Target, the MPN domain of the UPF0758 protein NE1464 from Nitrosomonas europaea: IMDSPQSVRNYLCLSLKGKPYEVFVGIFLDARHRTIVTEELFNGTLTQASVYPREVVKRALYHNAAAMIFAHNHPSGIAEPSTADEILTQSLKQALALVDVKVLDHFVIGSSEVVSFAERGLI

Starting nanobody (VHH): EVQLVESGGGVVQPGGSLRLSCAASGFTVSDYDLYWYRQAAGIERELIASIASDGRTLYVDSVKGRFTISRDNSENTMYLQMNSLRAEDTGLYYCAANVRIEPRTYELYWGQGTLVTVSS

Computed backbone of the complex, before any changes:
């Protein structure tokens, strides 16, 4: 059960750090913010067209999620969110809000650091 | 059936050492990311150490340098070596594994926990 920012960051850092390609991950949470499952929503070069909000909504409903956390790595090792990351996150947040699924954060995993959208005011 | 069983907990004095074991069945420990969590009375479980399938390790600051996570693939077991124990390390220790249940879907499985008490 992952219910603190540090616990979630450590879990995601280990899972994604050092991968030679981008992996975009969704963590599906129940109403008490306990982890139900984690899914790799996309592998490869991440673009806005690579992660479709309707497909993410389908997975959230399938798992009966009340909330989600997103994460992805940058193979470059630089954790700074890109403009594309911000646009995608906002699109996913808006789509999931329509079905009462709250997006709690989005983490970008670099080689030596993790950036939180929530801590940056981006979510 | 995926199962994780912790052992090795007990009562130790401050500065002492313990080695926890997490025996796994239903999956191969080298194929997945493995974790140790700790739960002190009255708070939620917290991740303290992890080992990735490729062998990379990560520790939270409060245990870094004192705890070592490892695994023995021949015994399908993960370990947590805990040295220089402090009163604040008291709690219920759980092992966990992030096991693939479908091609892209992973579920976090838990053991039942083993109690560590550090008291003088």
């Amino acid at each position: 059960i992952m219910d603190s920012p540090q616990s979630v960051r450590n879990y995601l850092c280990l899972s994604l750090k050092g991968k030679p390609y981008e992996v975009f991950v969704g963590i599906f949470l129940d109403a008490r913010h306990r982890t139900i499952v984690t899914e790799e929503l996309f592998n490869g070069t991440l673009t806005q067209a690579s992660v479709y909000p309707r497909e993410v909504v389908k997975r959230a409903l399938y798992h009966n999620a009340a909330a989600m956390i997103f994460a992805h790595n940058h193979p470059s090792g630089i954790a700074e969110p890109s403009t594309a990351d911000e646009i995608l996150t906002q699109s996913l947040k808006q789509a999931l809000a329509l079905v009462d699924v709250k997006v709690l954060d989005h983490f970008v995993i670099g080689s030596s650091e993790v950036v939180s959208f929530a801590e940056r005011g981006l979510i | 059936e995926v199962q994780l069983v912790e052992s090795g907990g007990g009562v130790v004095q401050p500065g002492g050492s313990l080695r926890l074991s997490c025996a796994a069945s239903g999956f191969t420990v080298s194929d997945y990311d493995l974790y140790w969590y700790r739960q002190a009375a009255g708070i939620e479980r917290e991740l303290i150490a992890s080992i990735a399938s490729d062998g990379r390790t990560l520790y939270v600051d409060s245990v870094k340098g004192r705890f070592t996570i490892s695994r023995d693939n021949s015994e399908n077991t993960m370990y947590l070596q805990m040295n220089s124990l402090r009163a604040e390390d008291t709690g219920l220790y759980y092992c966990a594994a992030n096991v693939r249940i479908e091609p892209r879907t992973y579920e976090l499985y838990w053991g039942q926990g083993t109690l560590v008490t550090v008291s003088s």

The site had two main parts. A target helix carrying S7, N10, Y11 and L14 lay against binder residues including Y35, L47, A52, L58 and N98. Beside it, the target strand from I36 to E40 paired with CDR3 through backbone hydrogen bonds. Numbering is sequential along each chain and follows no antibody scheme.

All structures and binding effects described here were computed, not measured. Each variant was made from and compared with the reference, the best design up to that point.

## Variant 1: L58Y+N98D+R104N

In the starting binder, L58 rested on target N10 and C13, N98 hydrogen-bonded to target Y11, and R104 paired its backbone with target E40. The three edits together were predicted to be damaging. No reliable pose emerged. A charged aspartate against Y11 may have been costly, but its effect could not be separated from the others.

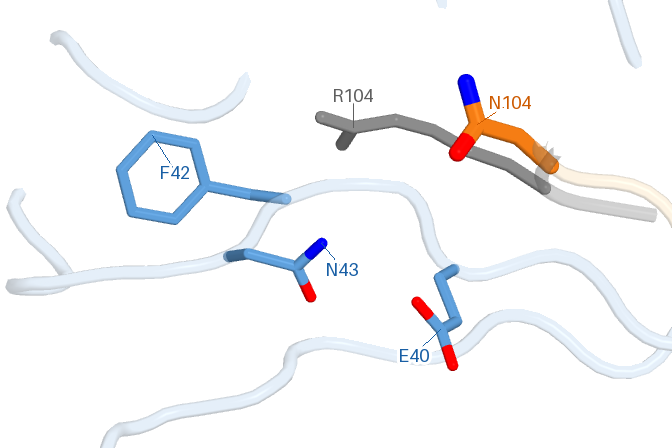
R104N overlaid on the reference pose near target E40, F42 and N43, with the old side chain gray, the new one orange and target residues blue. Throughout, dashed lines are the polar contacts of just the one model drawn; the description keeps to bonds found in a majority of the models.

## Variant 2: Y106D

Y106, in CDR3, made a backbone hydrogen bond with target T38. The aspartate variant was expected to be a weaker binder and could not be placed with confidence. Aspartate is a poor strand former, and its charge may also have been unwelcome near target E39 and E40.

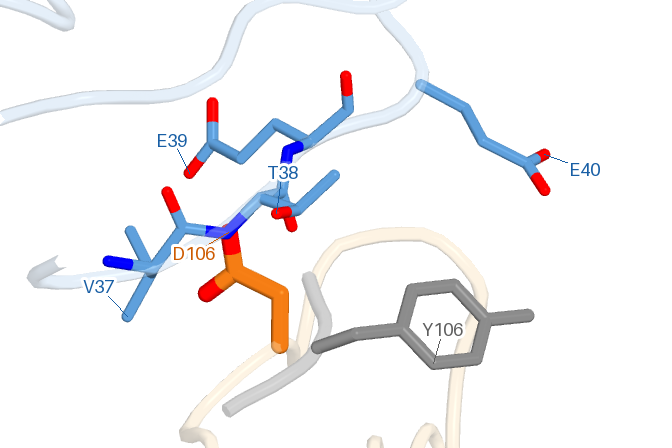
Y106D overlaid on the reference pose, beside target V37, T38, E39 and E40.

## Variant 3: E102L

CDR3 residue E102 only grazed target R59 and Y62, on a second helix. With leucine there, the design was less likely to bind, by the model. Its pose was uncertain, though a lost attraction between the glutamate and R59 is a plausible cause.

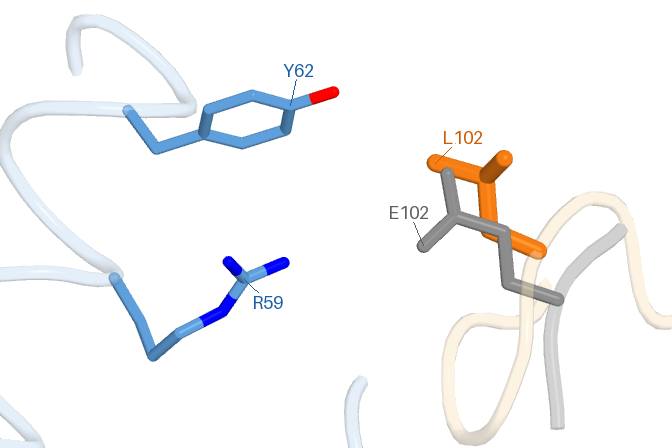
E102L with target R59 and Y62.

## Variant 4: R56W+L58H+N98I

In CDR2, R56 hydrogen-bonded to the backbone of target L14, and L58 lay against target N10 and C13. N98, in CDR3, bonded to target Y11. Replacing all three was expected to hurt, and no dependable pose was found. Isoleucine cannot make a side-chain hydrogen bond, so lost polar contacts may have contributed, although no edit was tested alone.

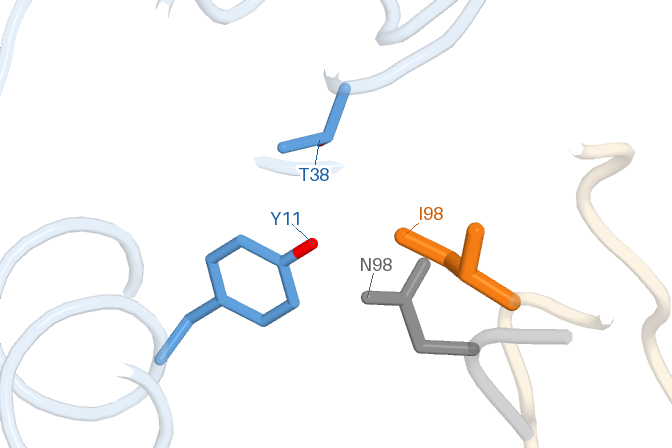
N98I overlaid on the reference pose, with target Y11 and T38.

## Variant 5: R104N

Binder R104 held target E40 through its backbone. On its own, the edit to asparagine was predicted to be damaging, and it left the binding mode unresolved. Asparagine can make the same backbone bond, so the arginine's charge may have been helping this version of CDR3 settle on the acidic strand.

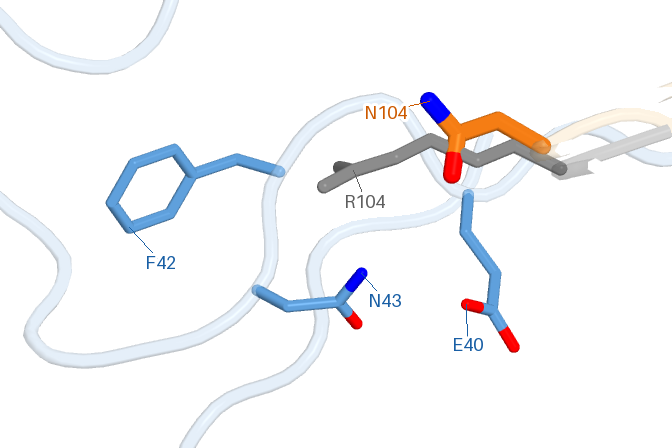
R104N with target E40, F42 and N43.

## Variant 6: S50D+A52G+R104K

In CDR2, S50 brushed target L14 and A52 packed against it, while R104 in CDR3 paired with target E40. By the model, this variant was less likely to bind. Its contacts could not be assigned. Lysine kept the positive charge, so the cost may have come from placing an acid and removing a methyl group beside the hydrophobic L14, but the edits were not separated.

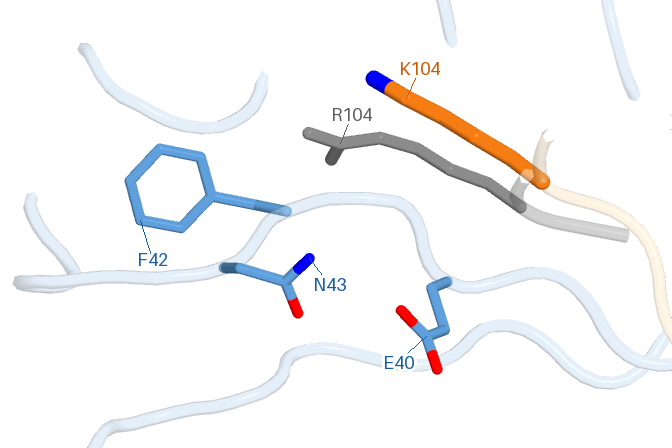
R104K with target E40, F42 and N43.

## Variant 7: R104F

This edit put an aromatic ring on the binder residue whose backbone paired with target E40. A weaker binder was expected, and the complex had no trustworthy pose. Phenylalanine generally suits strands, so the lost charge was again a possible cause. The starting design remained the reference.

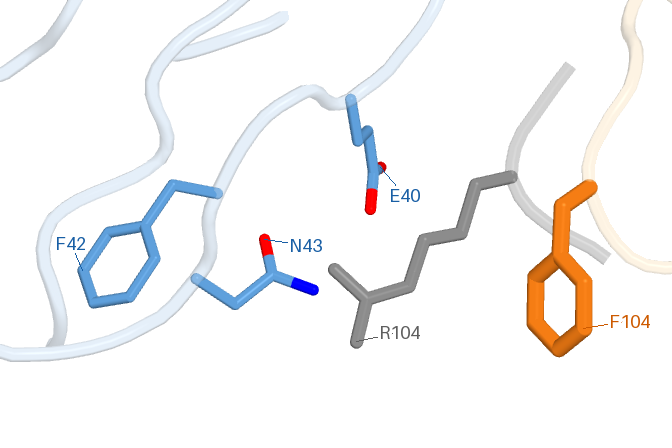
R104F overlaid on the reference pose, near target E40, F42 and N43.

## Variant 8: T105V

T105, in CDR3, packed against target V37 and E39 and hydrogen-bonded to E39. Valine was predicted to be advantageous, and this variant became the reference.

V105 kept both packing contacts without the hydrogen bond, and binder E102 gained a hydrogen bond to target Y62. Valine has nearly the shape of threonine, with a methyl in place of the hydroxyl. It probably better matched the nonpolar surface formed by V37 and the carbon stem of E39.

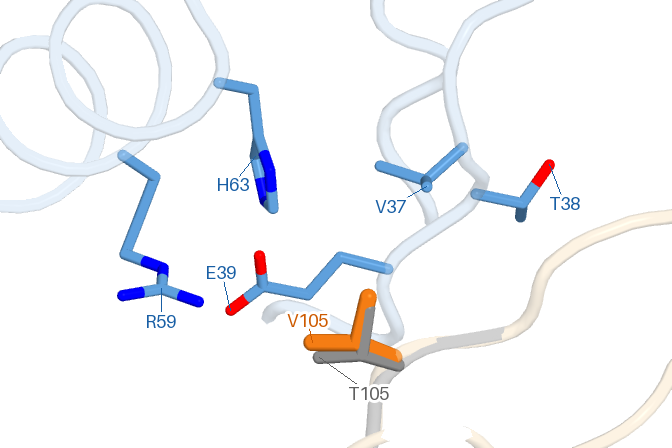
T105V with target V37, T38, E39, R59 and H63.

## Variant 9: E107R

In the new reference, CDR3 residue E107 made only glancing contact with target I36 and V37. Reversing its charge was expected to help, and R107 was carried forward with V105. Arginine touched the same residues just as lightly, so the contacts did not explain the gain. Longer-range attraction to the target's acidic groups is one possibility.

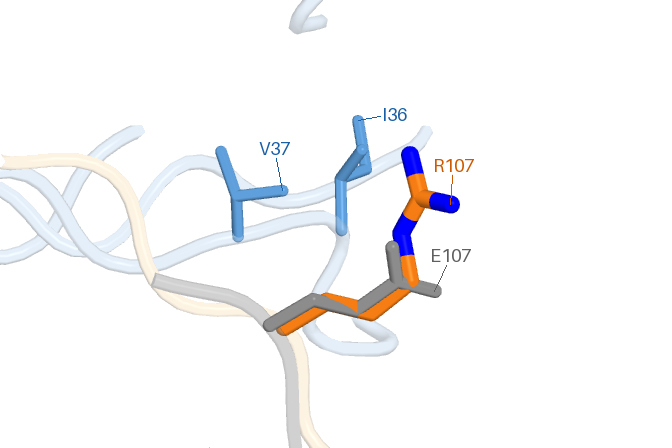
E107R with target I36 and V37.

## Variant 10: Y32D

Y32, in CDR1, had no consistent contact with the target. Aspartate was predicted to be tolerated, with no clear gain, and was not kept. D32 also stayed clear of the target, which probably explains the indifference. Binder R45 lost its contact with target I1 at no evident cost.

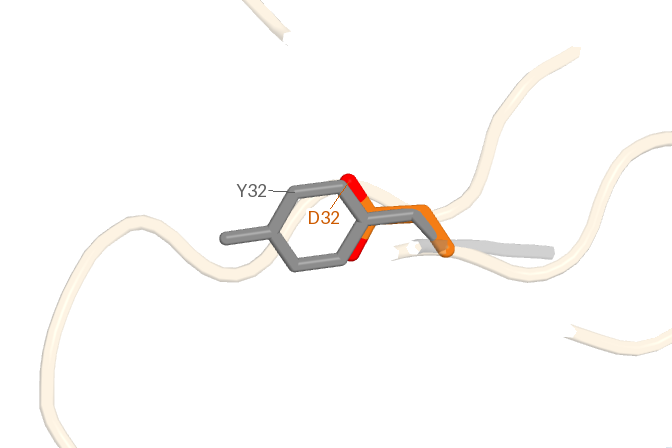
Y32D, with no target residue close enough to draw.

## Variant 11: N98H+R104P+Y106K

Binder N98 bonded to and packed against target Y11. R104 and Y106 paired with the backbone of target E40 and T38, respectively, and Y106 also leaned on E40. This combination was predicted to be severely damaging, with no credible pose. Proline lacks a backbone amide hydrogen and disrupts strand pairing, which makes it a suspect, but the other edits also altered contact residues.

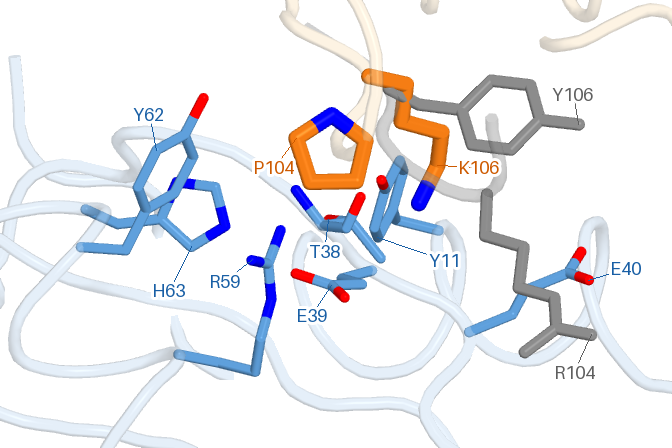
R104P+Y106K overlaid on the reference pose, with target residues including Y11, T38, E39 and E40.

## Variant 12: P103R

P103 sat just before the paired stretch of CDR3, without a lasting target contact. The arginine variant was about as likely to bind as the reference, by the model, and proline was retained. R103 found no steady partner either, suggesting that extra positive charge was not useful everywhere in CDR3. Binder L58 lost its packing against target L14.

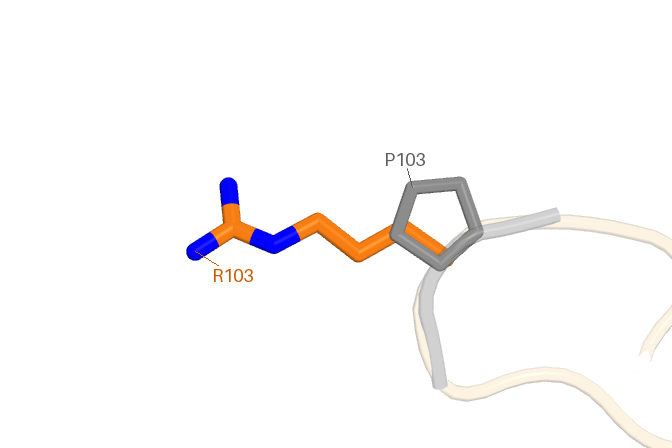
P103R, with no target residue near enough to show.

## Variant 13: Y35F+L58W+R104N

In the reference, Y35 of CDR1 lay against target Y11, L58 of CDR2 against target L14, and R104 paired with target E40. The variant was expected to be a stronger binder, and all three edits were carried forward.

Each new residue kept its predecessor's contact. In the binder framework, Y37 gained packing against target S7, while R45 lost contact with target I1. The less polar F35 and larger W58 may have covered the hydrophobic face of the helix better, though neither was tested alone. R104N had been predicted to hurt the starting design, so either its cost was outweighed here or the earlier CDR3 edits had made that arginine dispensable.

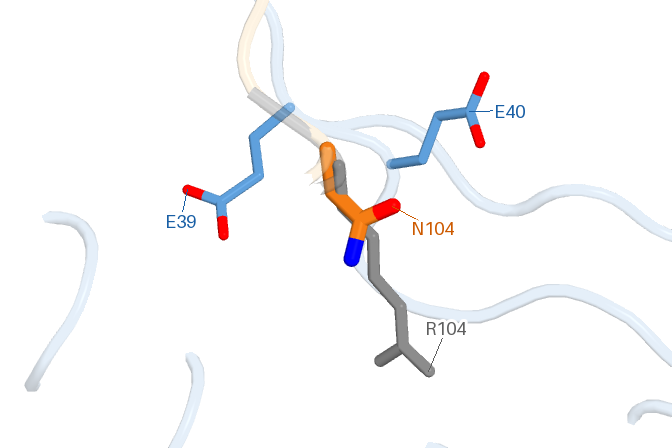
R104N with target E39 and E40.

## Variant 14: R107L

Binder R107 still only skimmed target I36 and V37. Leucine was expected to hurt badly, and the variant could not be reliably positioned. Those nonpolar neighbours apparently offered leucine no useful pocket. Such light contacts did not account for so large a loss, which may instead reflect the missing charge.

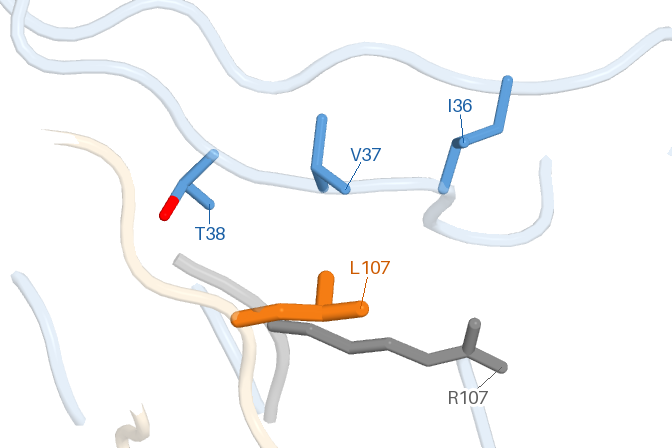
R107L overlaid on the reference pose, with target I36, V37 and T38.

## Variant 15: V105T

Binder V105 now nestled against target V37, E39 and H63. Restoring threonine made the design far less likely to bind, by the model, so valine stayed.

T105 recovered the hydrogen bond to E39 but lost the contact with H63. Binder E102 stopped packing against target Y62 and lay near the like charge of target E39. A new hydrogen bond from binder D33 to target S15 did not compensate. Together with variant 8, this suggested that valine helped seat the loop against the second helix.

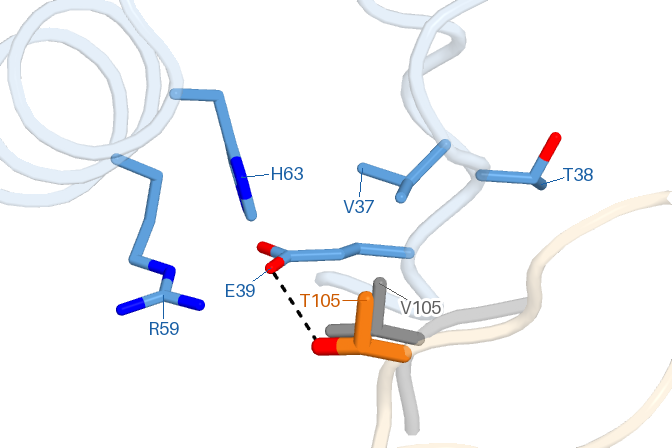
V105T with target V37, T38, E39, R59 and H63.

## Variant 16: R107H

Histidine replaced binder R107, at the fringe of target I36 and V37. The result was expected to be a much weaker binder, had no well-defined pose, and was not kept. Histidine is shorter and mostly uncharged at neutral pH. A preference for a long, positive side chain would fit all four residues tried here, although no salt bridge was seen to support it.

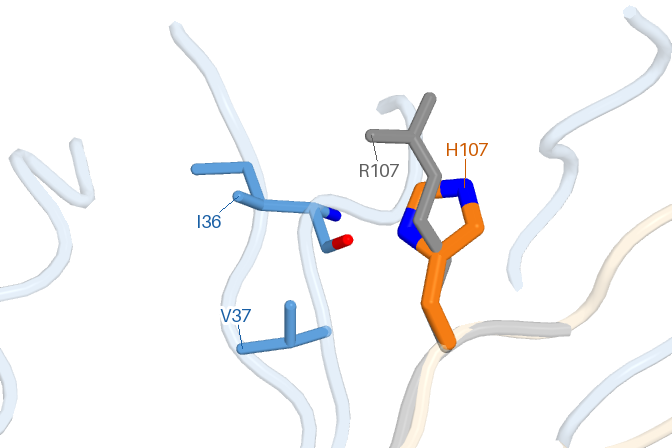
R107H overlaid on the reference pose, with target I36 and V37.

## The final design and what the target favors

The best design was variant 13, carrying Y35F+L58W+R104N+T105V+E107R relative to the start: EVQLVESGGGVVQPGGSLRLSCAASGFTVSDYDLFWYRQAAGIERELIASIASDGRTWYVDSVKGRFTISRDNSENTMYLQMNSLRAEDTGLYYCAANVRIEPNVYRLYWGQGTLVTVSS

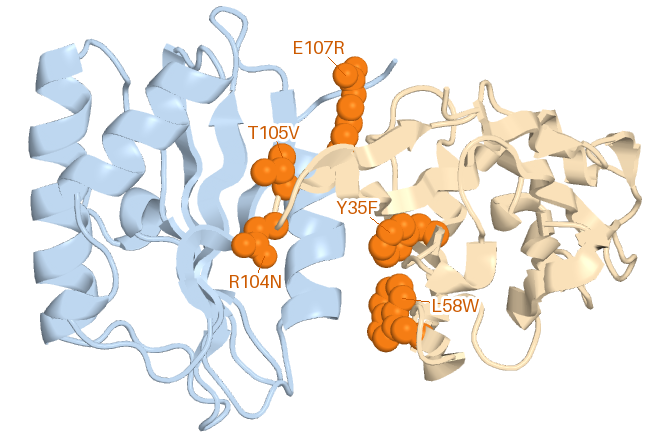
The whole final complex, with the target pale blue, the binder pale orange and side chains that differ from the start as orange spheres.

This design was expected to be a much stronger binder than the starting nanobody, although its interface was modelled with only moderate confidence.

Against the target helix from S7 to L14, the predictions favor a largely aromatic and hydrophobic face with a few hydrogen bonds. Binder F35 and N98 met target Y11, with N98 supplying a hydrogen bond. Binder L47 and W58 covered target L14, and binder Y37 and W110 lay on target S7. Every variant that replaced N98 was predicted to be weaker, but edits on this face always came in groups, so individual preferences remain tentative.

Along the target strand, the predictions favor a CDR3 whose backbone at 104 and 106 pairs with target E40 and T38. The clearest side-chain preferences were a nonpolar valine at 105, against target V37, E39 and H63, and arginine at 107. Tyrosine at 106 and a glutamate at 102 that can reach target Y62 are also worth keeping, while binder positions 32 and 103 each accepted a charged residue without benefit. The predictions argue against threonine at 105, leucine or histidine at 107, aspartate at 106, leucine at 102, and phenylalanine or probably proline at 104. They support asparagine at 104 only in the company of the other final edits.